User: How does a nanobody grip a site where greasy side chains lie among charged ones? The target is a PDZ domain-containing protein from Strongylidae.

Target sequence: MPIYLTILGGPPWGMRLGNDQELRPIIARTLSNGRAAKEGVKPGDVLQSVNNIPVFTCKQAHALIQKSHGKLRLGIAK

Starting nanobody: EVQLQESGGGLVQAGGSLRLSCAASGSSISGYMAGWYRQAPGKQREVVAVISSDGRTRYVDSVKGRFTISRDNAKNTVYLQMNSLKPEDTAVYYCNVELSPRRGYDEWGKGTLVTVSS

The predicted pose of the binder on its target:
Amino acid sequence: MPIYLTILGGPPWGMRLGNDQELRPIIARTLSNGRAAKEGVKPGDVLQSVNNIPVFTCKQAHALIQKSHGKLRLGIAK
Amino acid sequence: EVQLQESGGGLVQAGGSLRLSCAASGSSISGYMAGWYRQAPGKQREVVAVISSDGRTRYVDSVKGRFTISRDNAKNTVYLQMNSLKPEDTAVYYCNVELSPRRGYDEWGKGTLVTVSS
Repeated sequence: MPIYLTILGGPPWGMRLGNDQELRPIIARTLSNGRAAKEGVKPGDVLQSVNNIPVFTCKQAHALIQKSHGKLRLGIAK
Repeated sequence: EVQLQESGGGLVQAGGSLRLSCAASGSSISGYMAGWYRQAPGKQREVVAVISSDGRTRYVDSVKGRFTISRDNAKNTVYLQMNSLKPEDTAVYYCNVELSPRRGYDEWGKGTLVTVSS
């Protein structure tokens, strides 16, 4: 069941994406005290959606994140 | 500069098989994630399967167990083996190589048509 988190403030969001062993988009790392970390985003979280649009690849996720301004909504699974 | 050319499409009856090839020229694609996408008439282009530079794969649920993506880095080529084809697999199939995923830079082939008749 996904968890939905909202990060405010705009870029830099304080997170870097990567792929897990199954090529699912994940949060590969977060900056300490960065915007993502403060909202509870953690390395290893599987990224299922960006701004309510499902994502299958990191490329798709990056494109959606780049279009975001002051608000970023993530669907995440552990 | 990378250029991609798909081949292997055609007309096939339901239950049949086709193998698509995506030959890259210009530069090696061995270090990049590649994938197959498809676009049915009137629909948006959708991902089918992806393969990492080290050979790990992922498939959309609708093709799992029927399609296999593979790569031969020595031939600079990516493949899609399509078995147990269904009419809903009818689409133009596109090869994609992600040259800079963070910047959204990738290369696309021109597509190859697959038609599956019932």

Advisor: It has to cover the nonpolar groups without leaving the polar ones short of partners. Initially, its CDR2 and nearby framework meet target L23 and F56, while CDR3 faces target K59 and R16. All structures and outcomes here are computed, not measured. Numbering runs sequentially along each chain, without an antibody scheme.

User: Would you expect the CDR2 replacement R56Y to help this binder engage the target?

Advisor: No, it should hinder engagement severely. Binder R56 hydrogen-bonds to the backbone of target D20 and rests against Q21 and L23. The variant has no reliable pose, perhaps because a rigid ring cannot reproduce that reach.

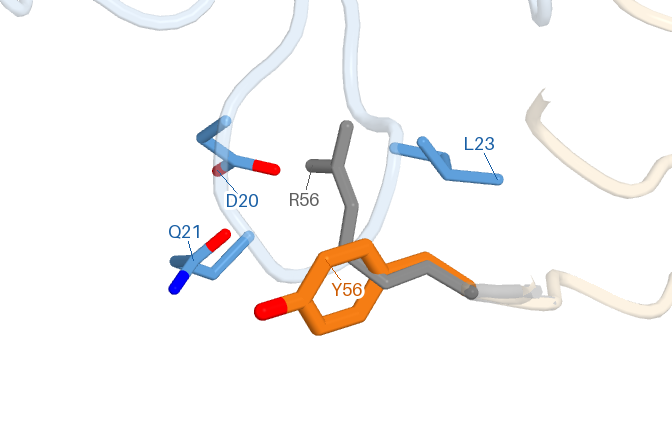
R56Y overlaid on the earlier pose near target D20, Q21 and L23, with the old side chain gray, the new one orange and target residues blue. The close-ups each come from a single predicted structure, whose polar contacts are dashed; the text counts only contacts that most of the models share.

User: Would N96Y, in CDR3, be preferred over the working design?

Advisor: No, the working design is predicted to bind far better. Binder N96 hydrogen-bonds to target K59. Tyrosine leaves the docking uncertain and may be too bulky for that spot.

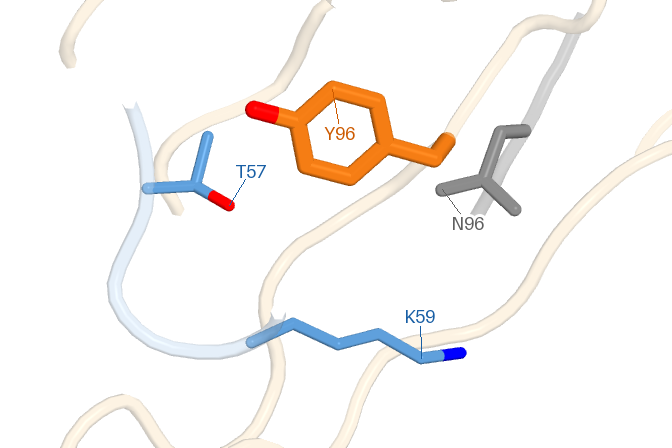
N96Y beside target T57 and K59.

User: What's the likely effect of D106R in CDR3?

Advisor: Likely a large loss in binding. Binder D106 forms a salt bridge with target K59. Arginine puts a positive charge there, and repulsion may explain why no convincing complex emerges.

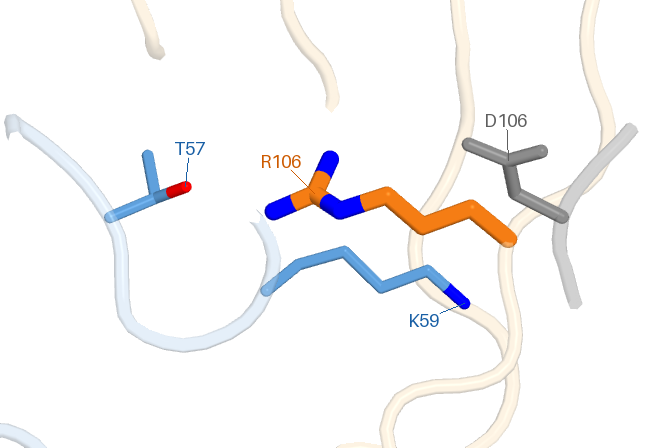
D106R beside target T57 and K59.

User: Should V50H in CDR2 help?

Advisor: No, it should be a major setback. Binder V50 only grazes target L23, F56 and T57. Histidine yields no dependable pose, suggesting that a polar ring suits this largely nonpolar patch poorly.

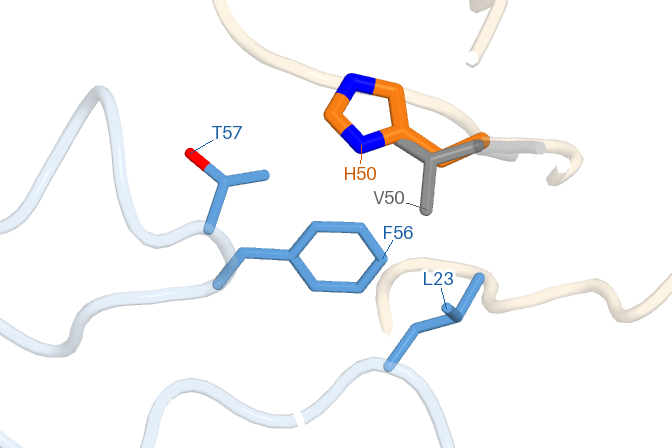
V50H beside target L23, F56 and T57.

User: Would M33L, in CDR1, beat the working design?

Advisor: No, it is predicted to bind less well. Binder M33 lies against target L23, whereas the shorter, branched leucine keeps no consistent contact. CDR3 contacts shift too: P101 meets target K59, and R102 leaves target R16.

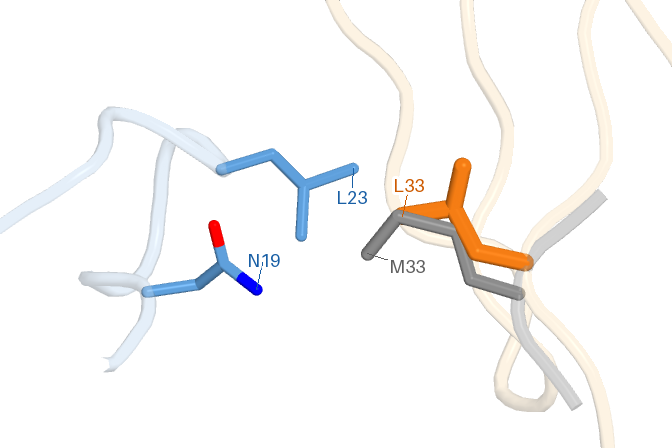
M33L beside target N19 and L23.

User: What would V50I+R58Y, both in CDR2, do?

Advisor: They likely cost a great deal of binding. Binder R58 lies across target L23, R24 and F56 and hydrogen-bonds to the F56 backbone, while V50 makes only light contact. The variant cannot be placed confidently, and this round alone cannot separate the replacements.

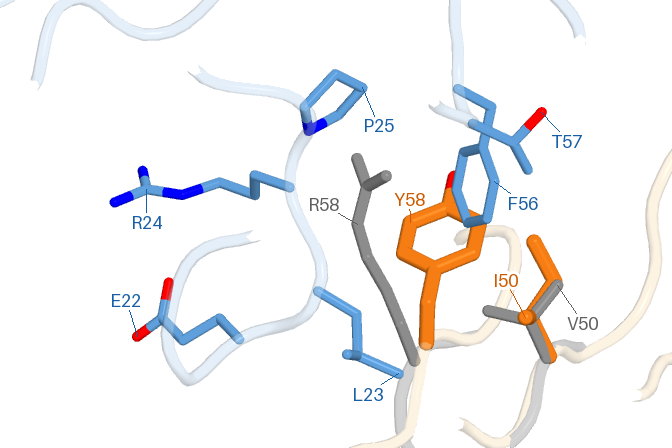
V50I+R58Y overlaid on the earlier pose near target L23, R24, F56 and T57.

User: Would you expect V50I alone to help?

Advisor: Yes, it should help, and it enters the working design. Where valine brushes the surface, isoleucine settles against target L23 and T57, its extra carbon probably filling a gap. This points to R58Y as the problem in the previous round.

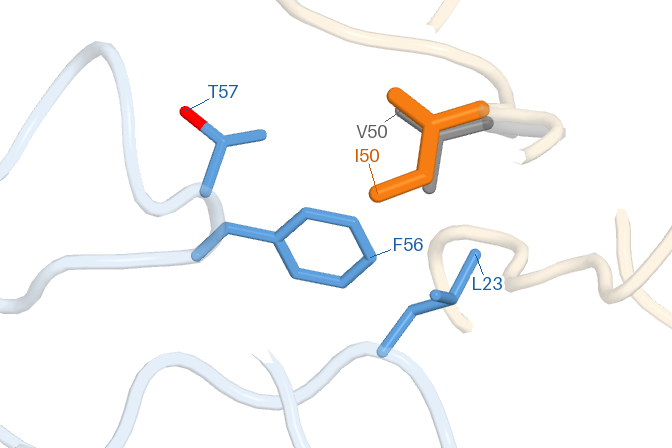
V50I beside target L23, F56 and T57.

User: Would M33Y be preferred over this working design?

Advisor: No, the working design is predicted to bind better. Tyrosine touches target L23 just as methionine does, so the contacts don't explain the loss. Given the leucine result, methionine's flexibility may matter.

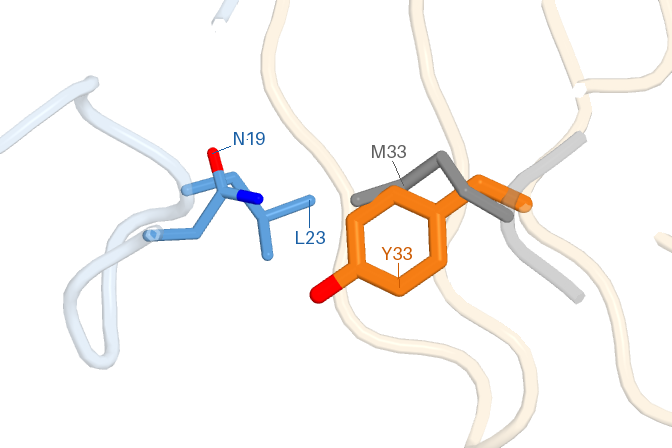
M33Y beside target N19 and L23.

User: What's the likely effect of R103K in CDR3?

Advisor: Likely no real change, so arginine stays. Neither side chain holds a lasting contact with the target, and the charge is conserved.

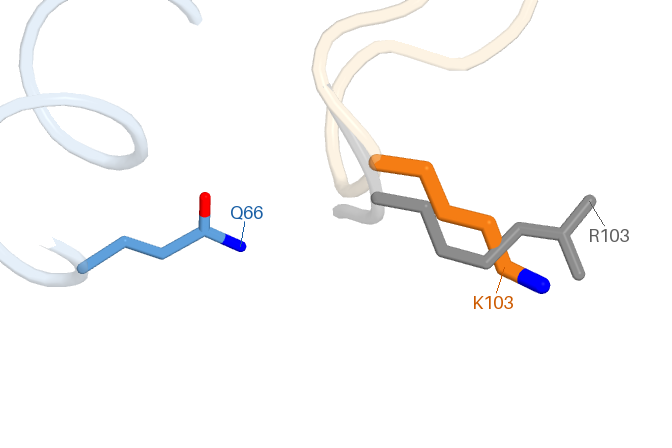
R103K with target Q66.

User: Should Y59W in CDR2 plus R102E in CDR3 improve engagement?

Advisor: No, Y59W+R102E should hinder it. Either ring at binder position 59 only skims target F56. Binder R102 sits near the like-charged target R16 and leans on H62, which glutamate scarcely reaches. Lost packing may outweigh any relief from repulsion, though neither replacement is tested alone.

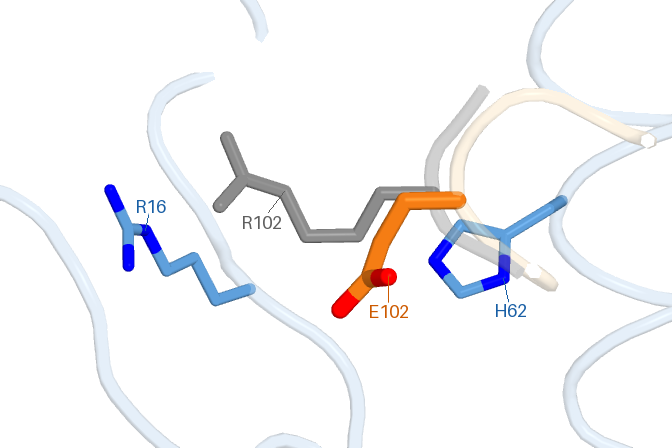
R102E beside target R16 and H62.

User: Would G31N+P101F, in CDR1 and CDR3, be favored over the working design?

Advisor: Yes, the pair is predicted to bind better, and both carry forward. Binder position 31 has no stable contact either way. Proline 101 just brushes target H62, while phenylalanine lies against helix residues C58, K59 and H62. Binder R102 also gains a hydrogen bond to the backbone of target L17. The broad ring plausibly covers more of the helix, but its contribution isn't isolated.

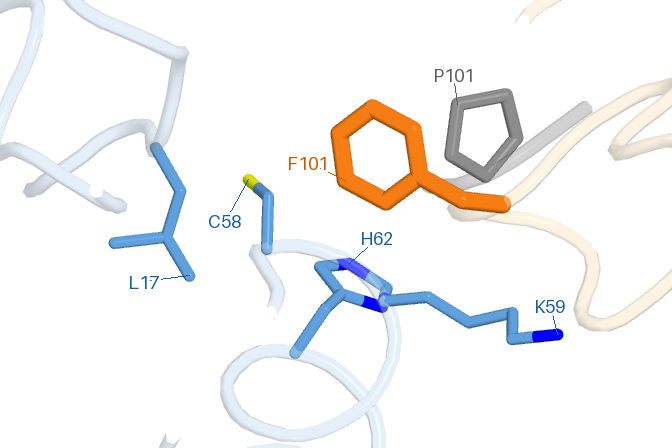
P101F beside target L17, C58, K59 and H62.

User: What would R58N do?

Advisor: It likely weakens binding sharply, with no trustworthy pose. Asparagine is probably too short to span target L23, R24 and F56 while bonding to the backbone. As tyrosine also seems unsuitable, the position may need arginine's long, flexible stem and hydrogen-bonding tip together.

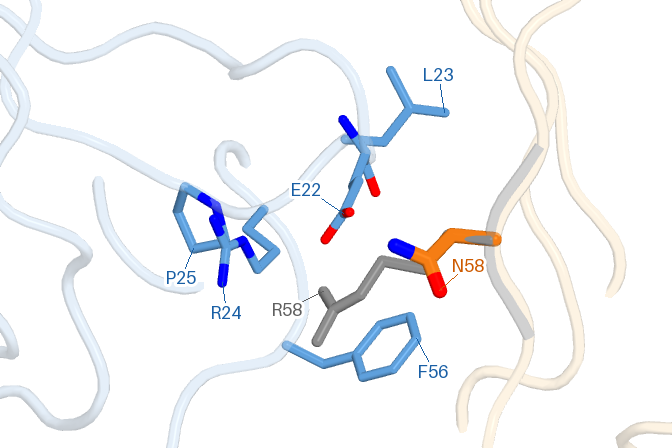
R58N overlaid on the earlier pose near target L23, R24 and F56.

User: Would you expect S52V+E98Q, in CDR2 and CDR3, to help?

Advisor: No, they should hinder engagement badly. Binder S52 touches target L23, and E98 rests against target K59. The variant's placement is uncertain. Valine's branching could crowd the former contact, or glutamine could remove useful charge from the latter.

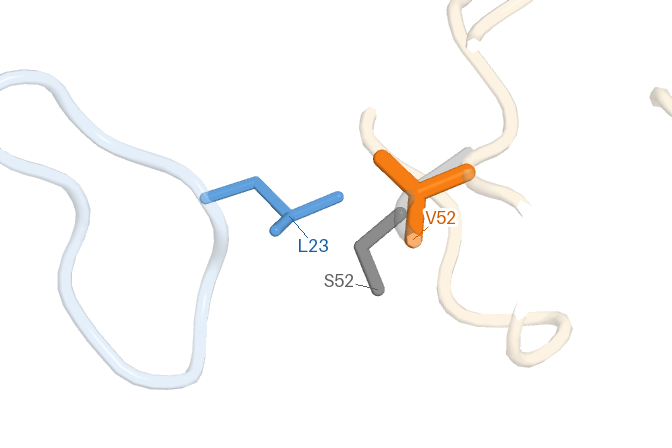
S52V beside target L23.

User: Would I50E be preferred over the working design?

Advisor: No, it is predicted to bind far worse. Binder I50 now nestles against target L23, F56 and T57. Glutamate gives no credible pose, presumably because burying a charge there is costly.

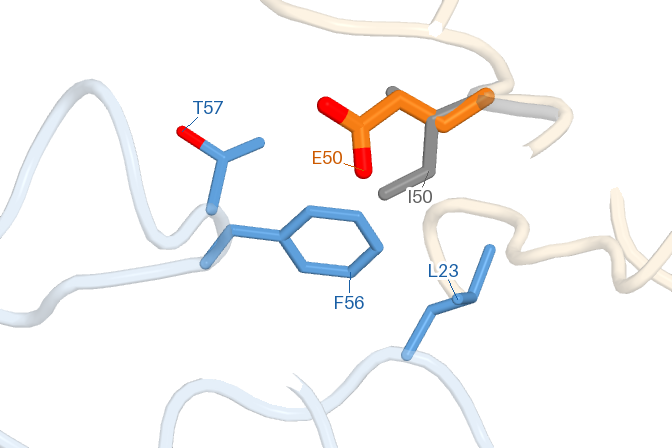
I50E overlaid on the earlier pose near target L23, F56 and T57.

User: What's the likely effect of D106K?

Advisor: Likely a large loss in binding. Lysine gives up the salt bridge to target K59 and finds no lasting partner. Binder N96 also loses its bond to K59, and R102 loses target R16 and L17. As with arginine, like charges probably repel.

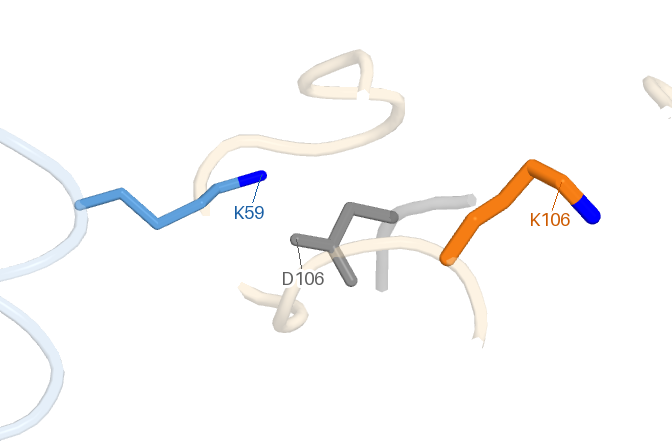
D106K beside target K59.

User: Should E98K help?

Advisor: No, it should hurt greatly. Binder E98 lies against target K59, and with lysine the docking becomes unreliable. Although the glutamate shows no salt bridge, its charge may still favor that neighbor.

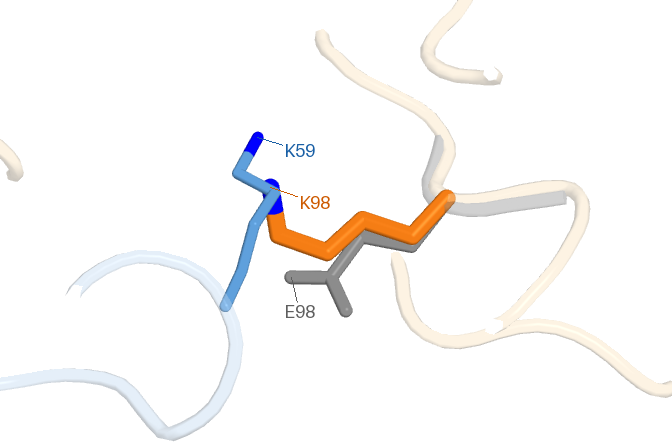
E98K overlaid on the earlier pose near target K59.

User: Would D106E outdo the working design?

Advisor: Yes, it is predicted to bind better and is kept. Glutamate retains the salt bridge and also presses against target K59, while binder framework residue Y37 gains a hydrogen bond to that lysine. The extra length seems to fit the same charge more snugly.

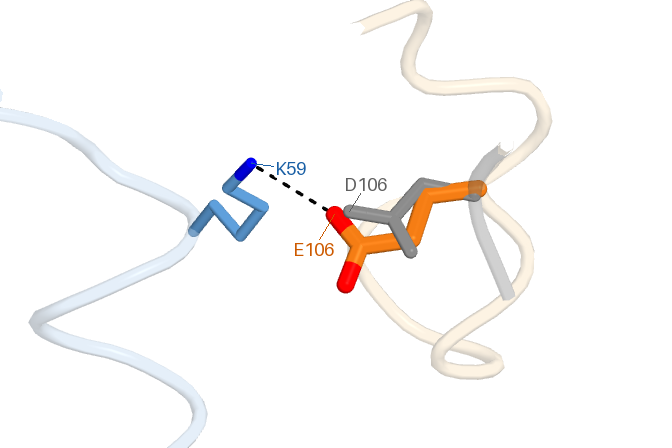
D106E beside target K59.

User: What would S52N+Y59A do?

Advisor: Likely little to binding, so neither is adopted. Asparagine keeps serine's contact with target L23, and alanine, like tyrosine, only grazes target F56. Binder R102 trades packing on target R16 for a hydrogen bond from its own backbone to target H62.

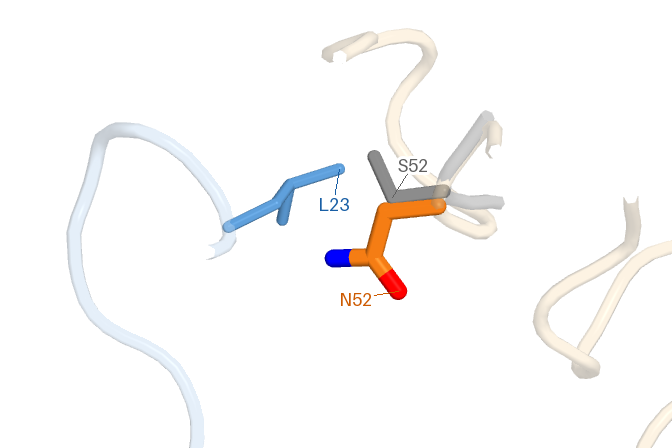
S52N beside target L23.

User: Which design comes out best overall?

Advisor: The one carrying G31N+V50I+P101F+D106E. It has a confidently modelled interface and is predicted to bind far better than the starting nanobody.

Final sequence: EVQLQESGGGLVQAGGSLRLSCAASGSSISNYMAGWYRQAPGKQREVVAIISSDGRTRYVDSVKGRFTISRDNAKNTVYLQMNSLKPEDTAVYYCNVELSFRRGYEEWGKGTLVTVSS

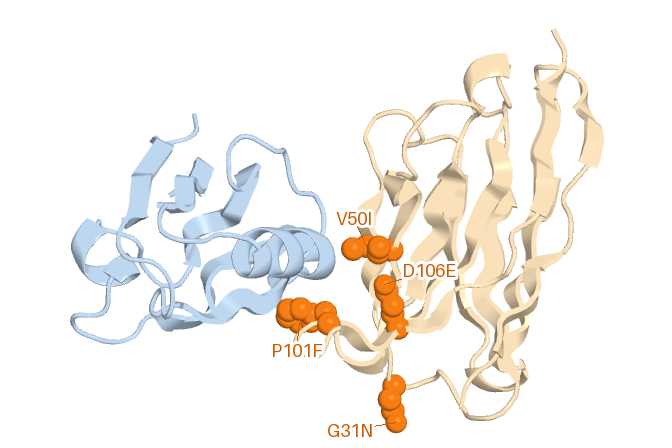
The final complex, with the target pale blue, the binder pale orange and side chains that differ from the start as orange spheres.

User: What does this target want from a binder?

Advisor: Around target L23 and F56, the predictions favor fitted nonpolar packing: isoleucine at binder position 50 and methionine at 33, alongside framework V47 and V60. They favor arginines at binder positions 56 and 58, which reach the backbones of target D20 and F56. Serine or asparagine seems acceptable at 52.

Around target K59, they favor acidic and hydrogen-bonding partners: binder E106, E98, N96 and Y37. Binder F101 covers the helix there, though it is only tested together with N31, and R102 reaches the backbone of target L17 despite the nearby R16.

They argue against positive charge at binder positions 98 and 106, histidine or glutamate at 50, tyrosine at 96, leucine or tyrosine at 33, and giving up the arginines at 56 and 58.